# Shaping a minibinder against a Lentzea NUDIX hydrolase

A protein surface that mixes charges, hydroxyl groups, exposed backbone and small nonpolar patches poses an awkward chemical problem. A binder has to cover the nonpolar parts while compensating the polar ones for the water they lose. The site considered here, on a NUDIX hydrolase from Lentzea, spread these features across a loop, the start of a helix and neighbouring strands.

The target sequence, possibly one domain of the protein: MTEWTVHGTRRIYDSEWMSVDLDDVELPRGERFEHHVVRLPYPSTAVVVVEKDNVLLMWRHRFTTGVWGWEIPAGRLEANETAKTAALRETEEETGYRPRSIEPLITMNPLNGISNHVTHVFVGADPEKTGEHDPAEAARVEWVPLSKIPALIRKGQIPCGLTLAALTTYLTLRTT

The starting minibinder, 73 residues long: GSEEFAEWIKENYPKTYEDLMEDAESIASLPGDPKEYKEWILVQLVKSDLEAAGKSESEVQLMSEYALEILDR

Here is the predicted structure of the unmutated complex.
């Protein structure tokens, strides 16, 4: 058996956005210790919005890493909201586009060694422009040819792990 | 069981029910196999939607069982 056993949890930091816990864990061979866990109250969504051979990307700065990069729209669920509804809402709020159809692509654990964080990634199609992008979320919003994604990756212009995983998964799965 | 709970969700949270059933169909059509990964995706969506609606772990388990039955068609 490779599963670790969690005997208890004690919270050492709490906020509306996240908590930090110490989980009392036991490995299958009996070693026991406390492990840091970052717990988020809600999962997130992200959307690969496509039209023809282009994908909708946001050029933005992340203060946490101090870098600029291309990202897909993403955000967390609100109370009483399905992942699909959250995905449509966040995409529209951030980019000014609303896909008319949206389907699951992948679900991922972006920080699986330290967090319960889950992100549901969708593919959105048939987008409608419904307003302006949110300049607080992105300096620019652009339609980028899918054929250019490998070059952007090689140049280090997609440092966001979620965006990398989503775009490479989309490109991989469309060829099968 | 799970069928009774699914009918209750359909009556009381129709948007959630509709989204989960549509997702089962979409997930079934994803290219690539293994089936276990498709099942895992659906269960994670069920967890997220129902937990956002304040449902308990046991209620999530019941709806997951029902959704997996739909996926198997």
């Amino acid at each position: 058996m490779t599963e670790w056993t969690v005997h208890g949890t004690r919270r050492i930091y709490d906020s509306e956005w996240m908590s930090v816990d110490l989980d009392d864990v036991e490995l299958p061979r009996g070693e026991r210790f406390e492990h840091h866990v970052v717990r988020l109250p809600y999962p997130s969504t992200a959307v690969v919005v496509v039209e023809k051979d282009n994908v909708l990307l946001m050029w933005r700065h992340r203060f946490t890493t101090g870098v600029w990069g291309w990202e897909i729209p993403a955000g967390r669920l609100e109370a009483n909201e399905t992942a699909k509804t959250a995905a449509l809402r966040e995409t529209e709020e951030e980019t000014g586009y609303r896909p008319r159809s949206i389907e699951p692509l992948i679900t991922m654990n972006p920080l699986n060694g330290i967090s319960n964080h889950v992100t549901h990634v969708f593919v959105g199609a048939d987008p409608e422009k419904t307003g302006e992008h949110d300049p607080a979320e992105a300096a620019r919003v652009e339609w980028v040819p899918l054929s250019k994604i490998p070059a952007l990756i090689r140049k280090g212009q997609i440092p966001c792990g979620l965006t990398l995983a989503a775009l490479t998964t989309y490109l991989t799965l469309r060829t099968t | 069981g799970s069928e009774e709970f699914a009918e209750w969700i359909k009556e009381n949270y129709p948007k959630t029910y509709e989204d989960l059933m549509e997702d089962a169909e979409s997930i079934a059509s994803l290219p690539g196999d293994p089936k276990e990964y498709k099942e895992w995706i659906l269960v994670q969506l069920v967890k997220s939607d129902l937990e956002a609606a304040g449902k308990s772990e046991s209620e999530v388990q019941l709806m997951s069982e029902y959704a997996l039955e739909i996926l198997d068609r």

All structures and changes in binding described here were computed, and none was checked by experiment.

In the starting model, binder helix 2 lay against target T82, K84, E103 and P104, while helix 3 reached from target T107 past H120 to the loop at N80. Each variant was made from the running best, initially the starting design, and compared with it.

## 1. D19Y

Binder D19, in helix 2, hydrogen-bonded to target T82 and rested against T82 and K84. The D19Y variant was predicted to underperform the running best. No reliable pose emerged, so its contacts were unknown. A bulky, neutral tyrosine was probably a poor substitute for a short carboxylate beside a hydroxyl and a positive charge.

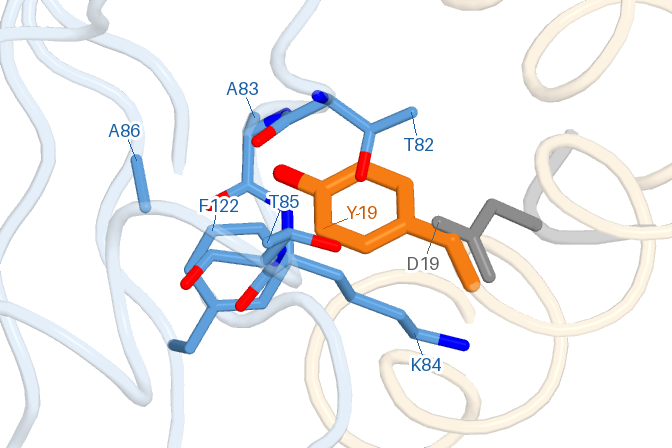
D19Y laid onto the earlier design's pose near target T82, K84 and T85, with the old side chain gray, the new one orange and target residues blue. Dashes in these pictures mark polar contacts in a single prediction; a bond that most other predictions lack is treated as absent in the text.

## 2. D49Y

Binder D49, in helix 3, touched target T82 and hydrogen-bonded to the backbone of A83. Once D49Y was introduced, the predicted interaction weakened greatly, and the binder could not be placed with confidence. Aspartate suits the exposed backbone amides at the start of a helix, and tyrosine likely gave up that pairing while crowding the site.

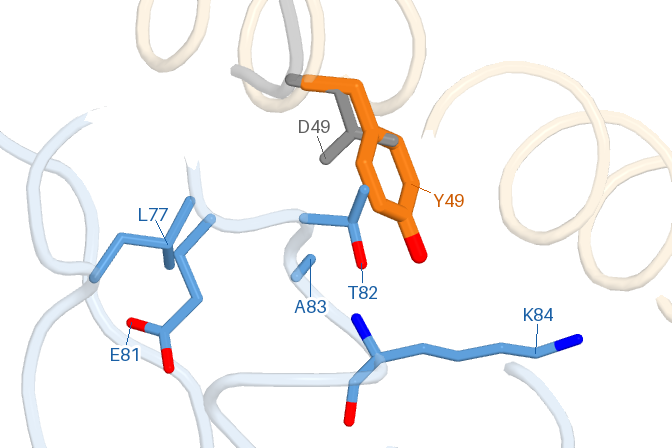
D49Y laid onto the earlier design's pose, beside target T82 and A83.

## 3. D23W

Binder D23, in helix 2, formed a salt bridge with target K84 and contacted P104. For D23W, computed affinity was lower than for the running best. The pose was uncertain, but tryptophan cannot form a salt bridge, and any extra nonpolar contact apparently failed to repay the loss.

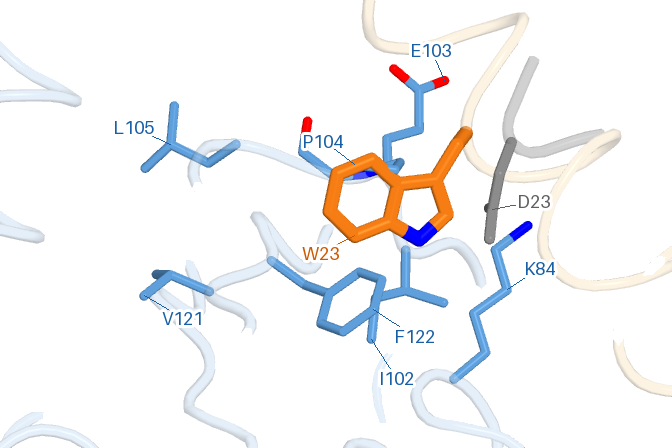
D23W laid onto the earlier design's pose, near target K84, P104 and F122.

## 4. S48Y

Binder S48, in helix 3, sat against target H120 and hydrogen-bonded to it. Engineered into the running best, S48Y loosened predicted binding sharply. The model offered no trustworthy arrangement. Tyrosine retains a hydroxyl but carries it at the end of a large ring, which probably did not fit where serine had.

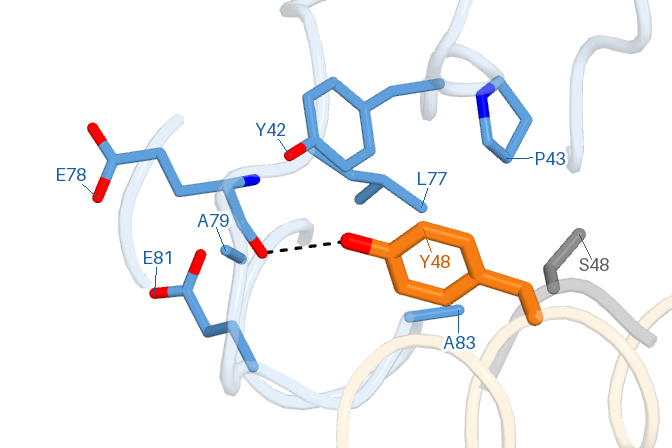
S48Y with target Y42, P43, L77 and A83.

## 5. S48F

The same serine, the partner of target H120, was next changed to phenylalanine. The predicted verdict on S48F was much worse binding, again without a dependable pose. Rings with and without a hydroxyl had both failed, suggesting that bulk was the shared problem.

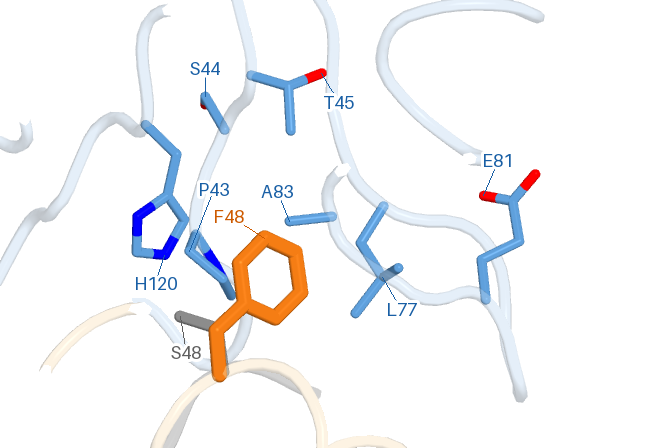
S48F with target P43, L77 and H120.

## 6. E59D

Binder E59, in helix 4, had no consistent contact with the target. The E59D variant was predicted to outperform the running best and took its place. D59 kept the negative charge on a side chain one methylene shorter and likewise made no lasting contact, so the interface did not explain the gain.

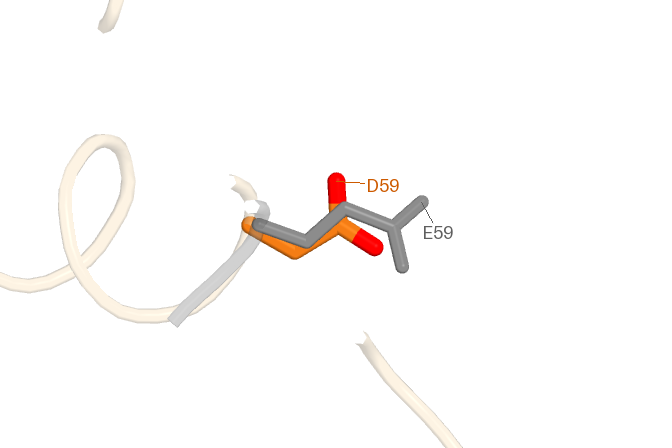
E59D, with no target residue close enough to be drawn.

## 7. L45T

Binder L45, in helix 3, nestled against target P104 and H120. With L45T introduced, the modelled interaction became far weaker, and no pose could be trusted. Threonine is shorter and more polar than leucine, so it probably could not cover the two target rings as well. Its branching next to the backbone also tends to suit helices poorly.

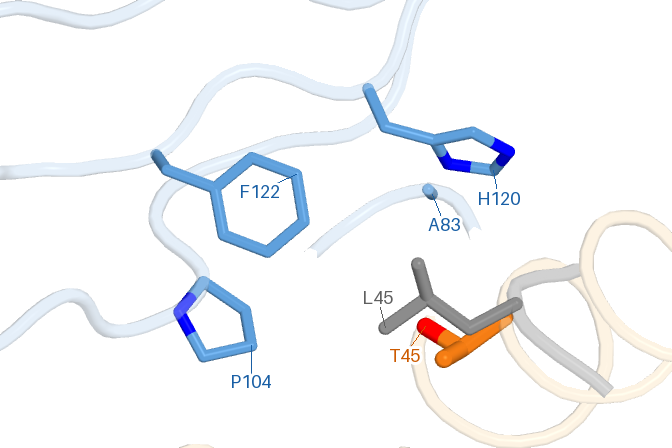
L45T laid onto the earlier design's pose, near target P104, H120 and F122.

## 8. I41H

Binder I41, in helix 3, only grazed target L105, I106 and T107. Predicted affinity for I41H was far higher, making I41H+E59D the running best.

H41 lay against target P104 and I106 and hydrogen-bonded to T107. Elsewhere, binder L30 gained contact with target R174, while binder S26 lost contact with target E103. Histidine likely suited this strand because it offers both a flat face for nonpolar neighbours and ring nitrogens for a polar partner.

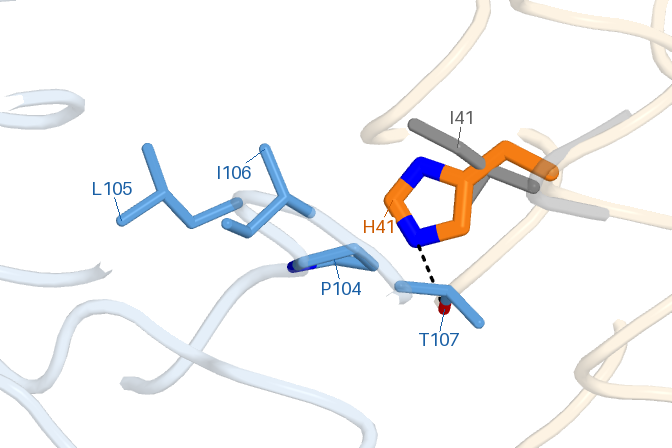
I41H with target P104, L105, I106 and T107.

## 9. T16N

Binder T16, in helix 2, leaned on target T82. The T16N mutation loosened computed binding greatly. N16 still touched T82, and binder Y37 gained a hydrogen bond to the backbone of target T107, so the contacts did not account for the drop. Threonine's methyl group or branched shape may have mattered to the local fit.

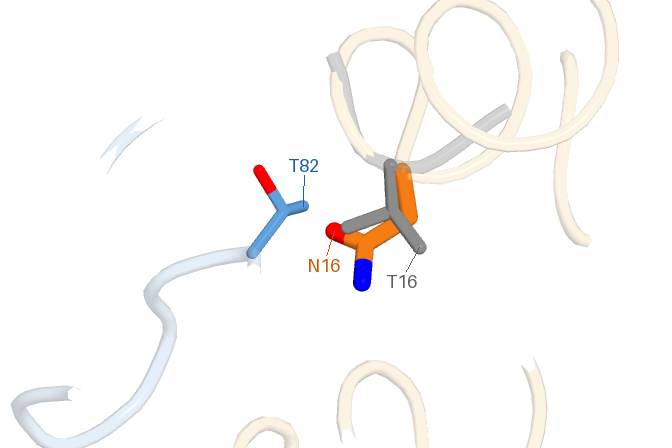
T16N beside target T82.

## 10. L30K

Binder L30, in the loop after helix 2, rested on target R174. For L30K, the predicted verdict was essentially steady binding, and leucine was retained. K30 instead hydrogen-bonded to the backbone of target P104 and L105. One kind of contact seemed to have been traded for another of similar worth.

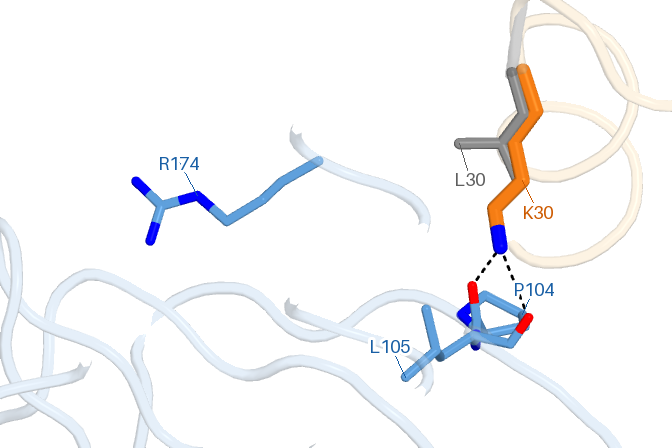
L30K with target P104, L105 and R174.

## 11. D59E

Binder D59 had no regular target partner, and D59E restored the starting residue, now alongside H41. This variant's predicted binding paralleled that of the running best, so D59 stayed. E59 also made no persistent contact. The earlier advantage of aspartate was not evident in this background, which argued against reading much into it.

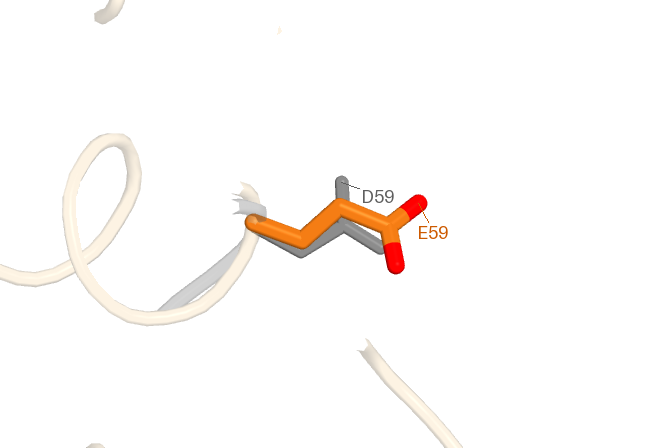
D59E, with no target residue within drawing distance.

## 12. E22R

Binder E22, in helix 2, formed a salt bridge with target K84. Once E22R reversed the charge, the predicted interaction weakened severely.

R22 merely brushed target K84 and E103. Binder S26 gained contacts with target E103 and P104, and binder Y37 with the T107 backbone. However, binder D19, L30 and H41 lost their respective contacts with target T85, R174 and P104. Replacing attraction to K84 with repulsion probably shifted the binder across the site.

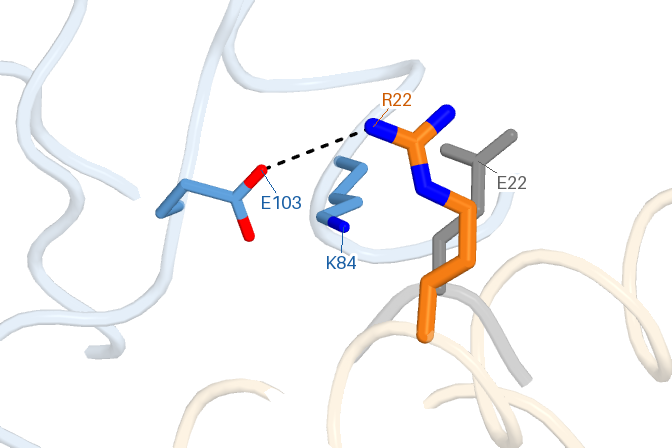
E22R with target K84 and E103.

## 13. A52D

Binder A52, in helix 3, touched target Y42 and shared a backbone-to-backbone hydrogen bond with N80. Expected affinity for A52D was far below that of the running best, and its pose was unresolved. Backbone pairing requires a close approach, which likely left little room for a carboxylate and its surrounding water.

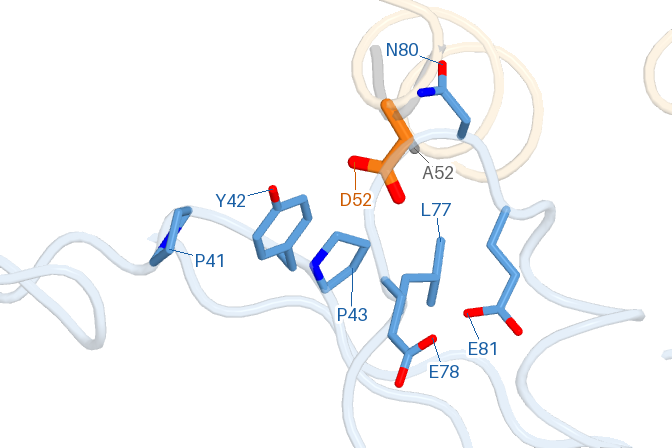
A52D with target Y42, E78, N80 and E81.

## 14. S48V

Binder S48 still touched and hydrogen-bonded to target H120 in the running best. Placed in that design, S48V loosened modelled binding by a wide margin and left no credible pose. Valine is only modestly larger than serine, but its branched shape and lack of a hydroxyl may each have been costly in a confined spot.

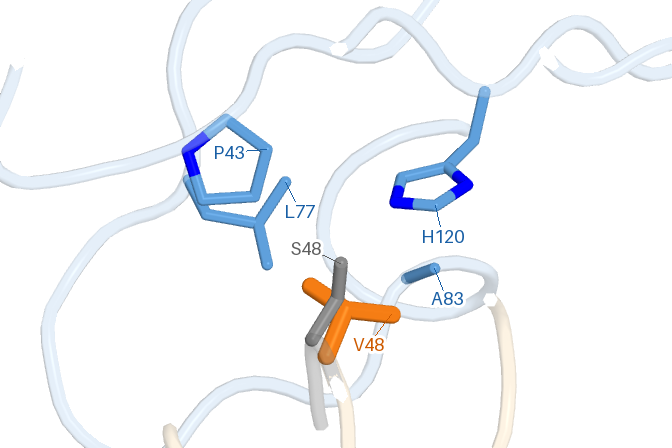
S48V with target P43, L77, A83 and H120.

## 15. S48H

S48H replaced the binder serine facing target H120 with a polar ring. The computed verdict was much worse binding.

H48 kept a hydrogen bond to H120 and reached target P43 and V118. Binder S26, Y37 and W40 also gained contacts, but binder H41 and L45 both lost target P104, and binder D19 lost its hydrogen bond to target T85. The larger residue probably displaced the binder. All four replacements at this position were consistent with a need for a small side chain.

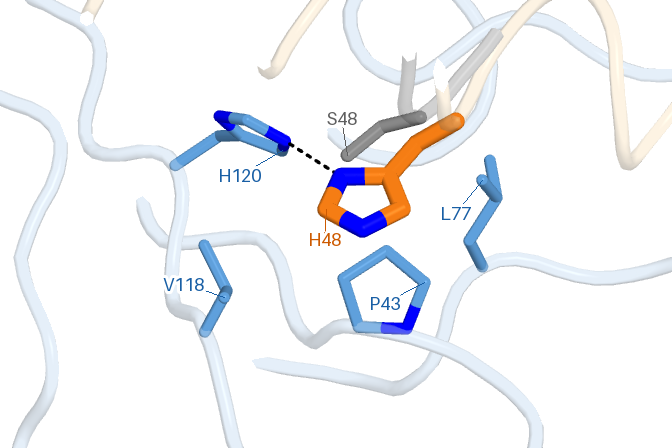
S48H with target P43, L77, V118 and H120.

## 16. W40S

Binder W40, in helix 3, lay over target T107. The W40S variant was predicted to bind less well than the running best. S40 had no stable target contact, and binder A52 no longer touched target Y42. Serine was presumably too small to replace the broad surface of the indole ring.

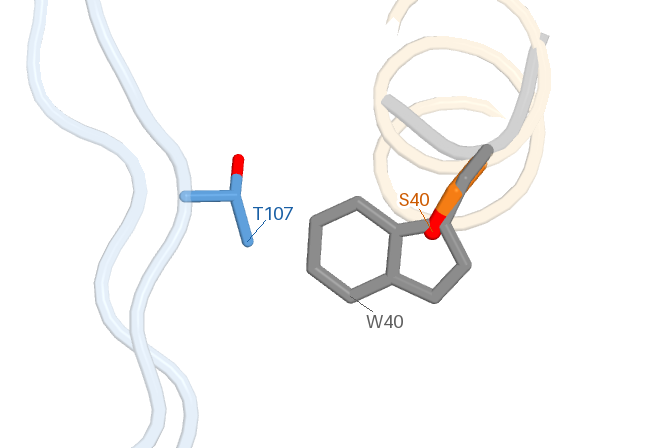
W40S near target T107.

## 17. Q44E

Binder Q44, one helical turn along, also contacted target T107. Once Q44E was introduced, the predicted interaction weakened.

E44 still touched T107, and binder S26, Y37 and W40 gained contacts. Yet binder H41 and L45 lost target P104, and binder A52 lost target Y42. Since glutamate and glutamine have nearly the same shape, the likely cost was placing a charge where it had no positive partner.

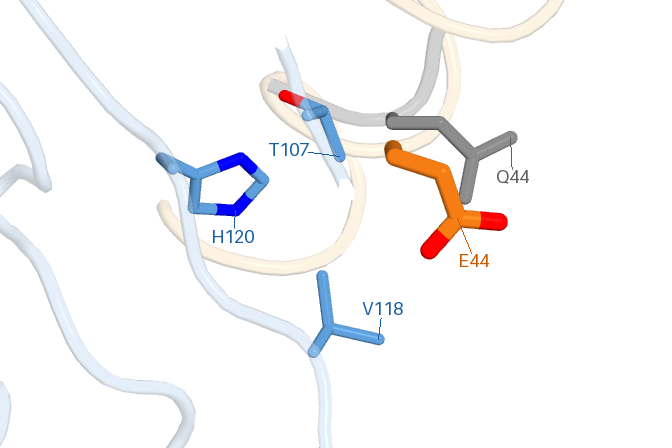
Q44E with target T107, V118 and H120.

## The resulting design and what the target wants

The overall best was I41H+E59D, with a confidently modelled interface and much stronger predicted binding than the start.

Its sequence: GSEEFAEWIKENYPKTYEDLMEDAESIASLPGDPKEYKEWHLVQLVKSDLEAAGKSESDVQLMSEYALEILDR

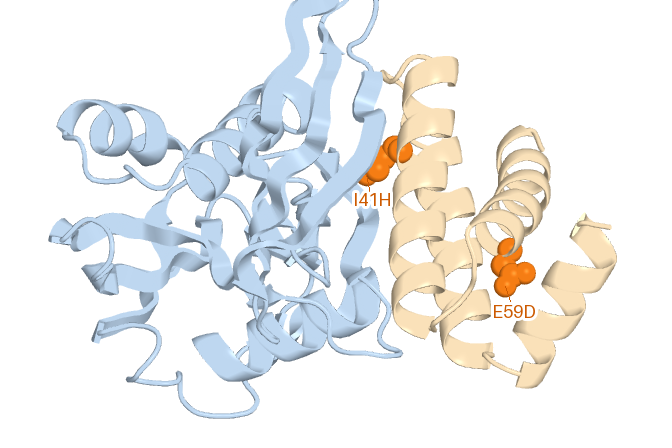
The whole final complex, with the target pale blue, the binder pale orange and the side chains of I41H+E59D as orange spheres.

On binder helix 2, the predictions favored acidic residues at positions 19, 22 and 23, gathered around target K84, and threonine over asparagine at 16. Aromatic replacements at 19 and 23 were disfavored, and charge reversal at 22 strongly so.

On binder helix 3, they favored histidine at 41 to combine packing and hydrogen bonding along the target strand from P104 to T107. Around it, the preferred residues were a broad tryptophan at 40, a neutral glutamine at 44 and a hydrophobic leucine at 45. Further along, short side chains fared best: binder S48 against target H120, binder D49 at the backbone of target A83, and binder A52 beside target N80. Binder positions 30 and 59 tolerated the alternatives tried.

The predictions argued against bulk at 48 or 49, negative charge at 44 or 52, and small polar residues at 40 or 45. Several variants gained contacts and still fell in predicted affinity, so a new contact had to be weighed against those it disturbed, especially around target K84 and P104.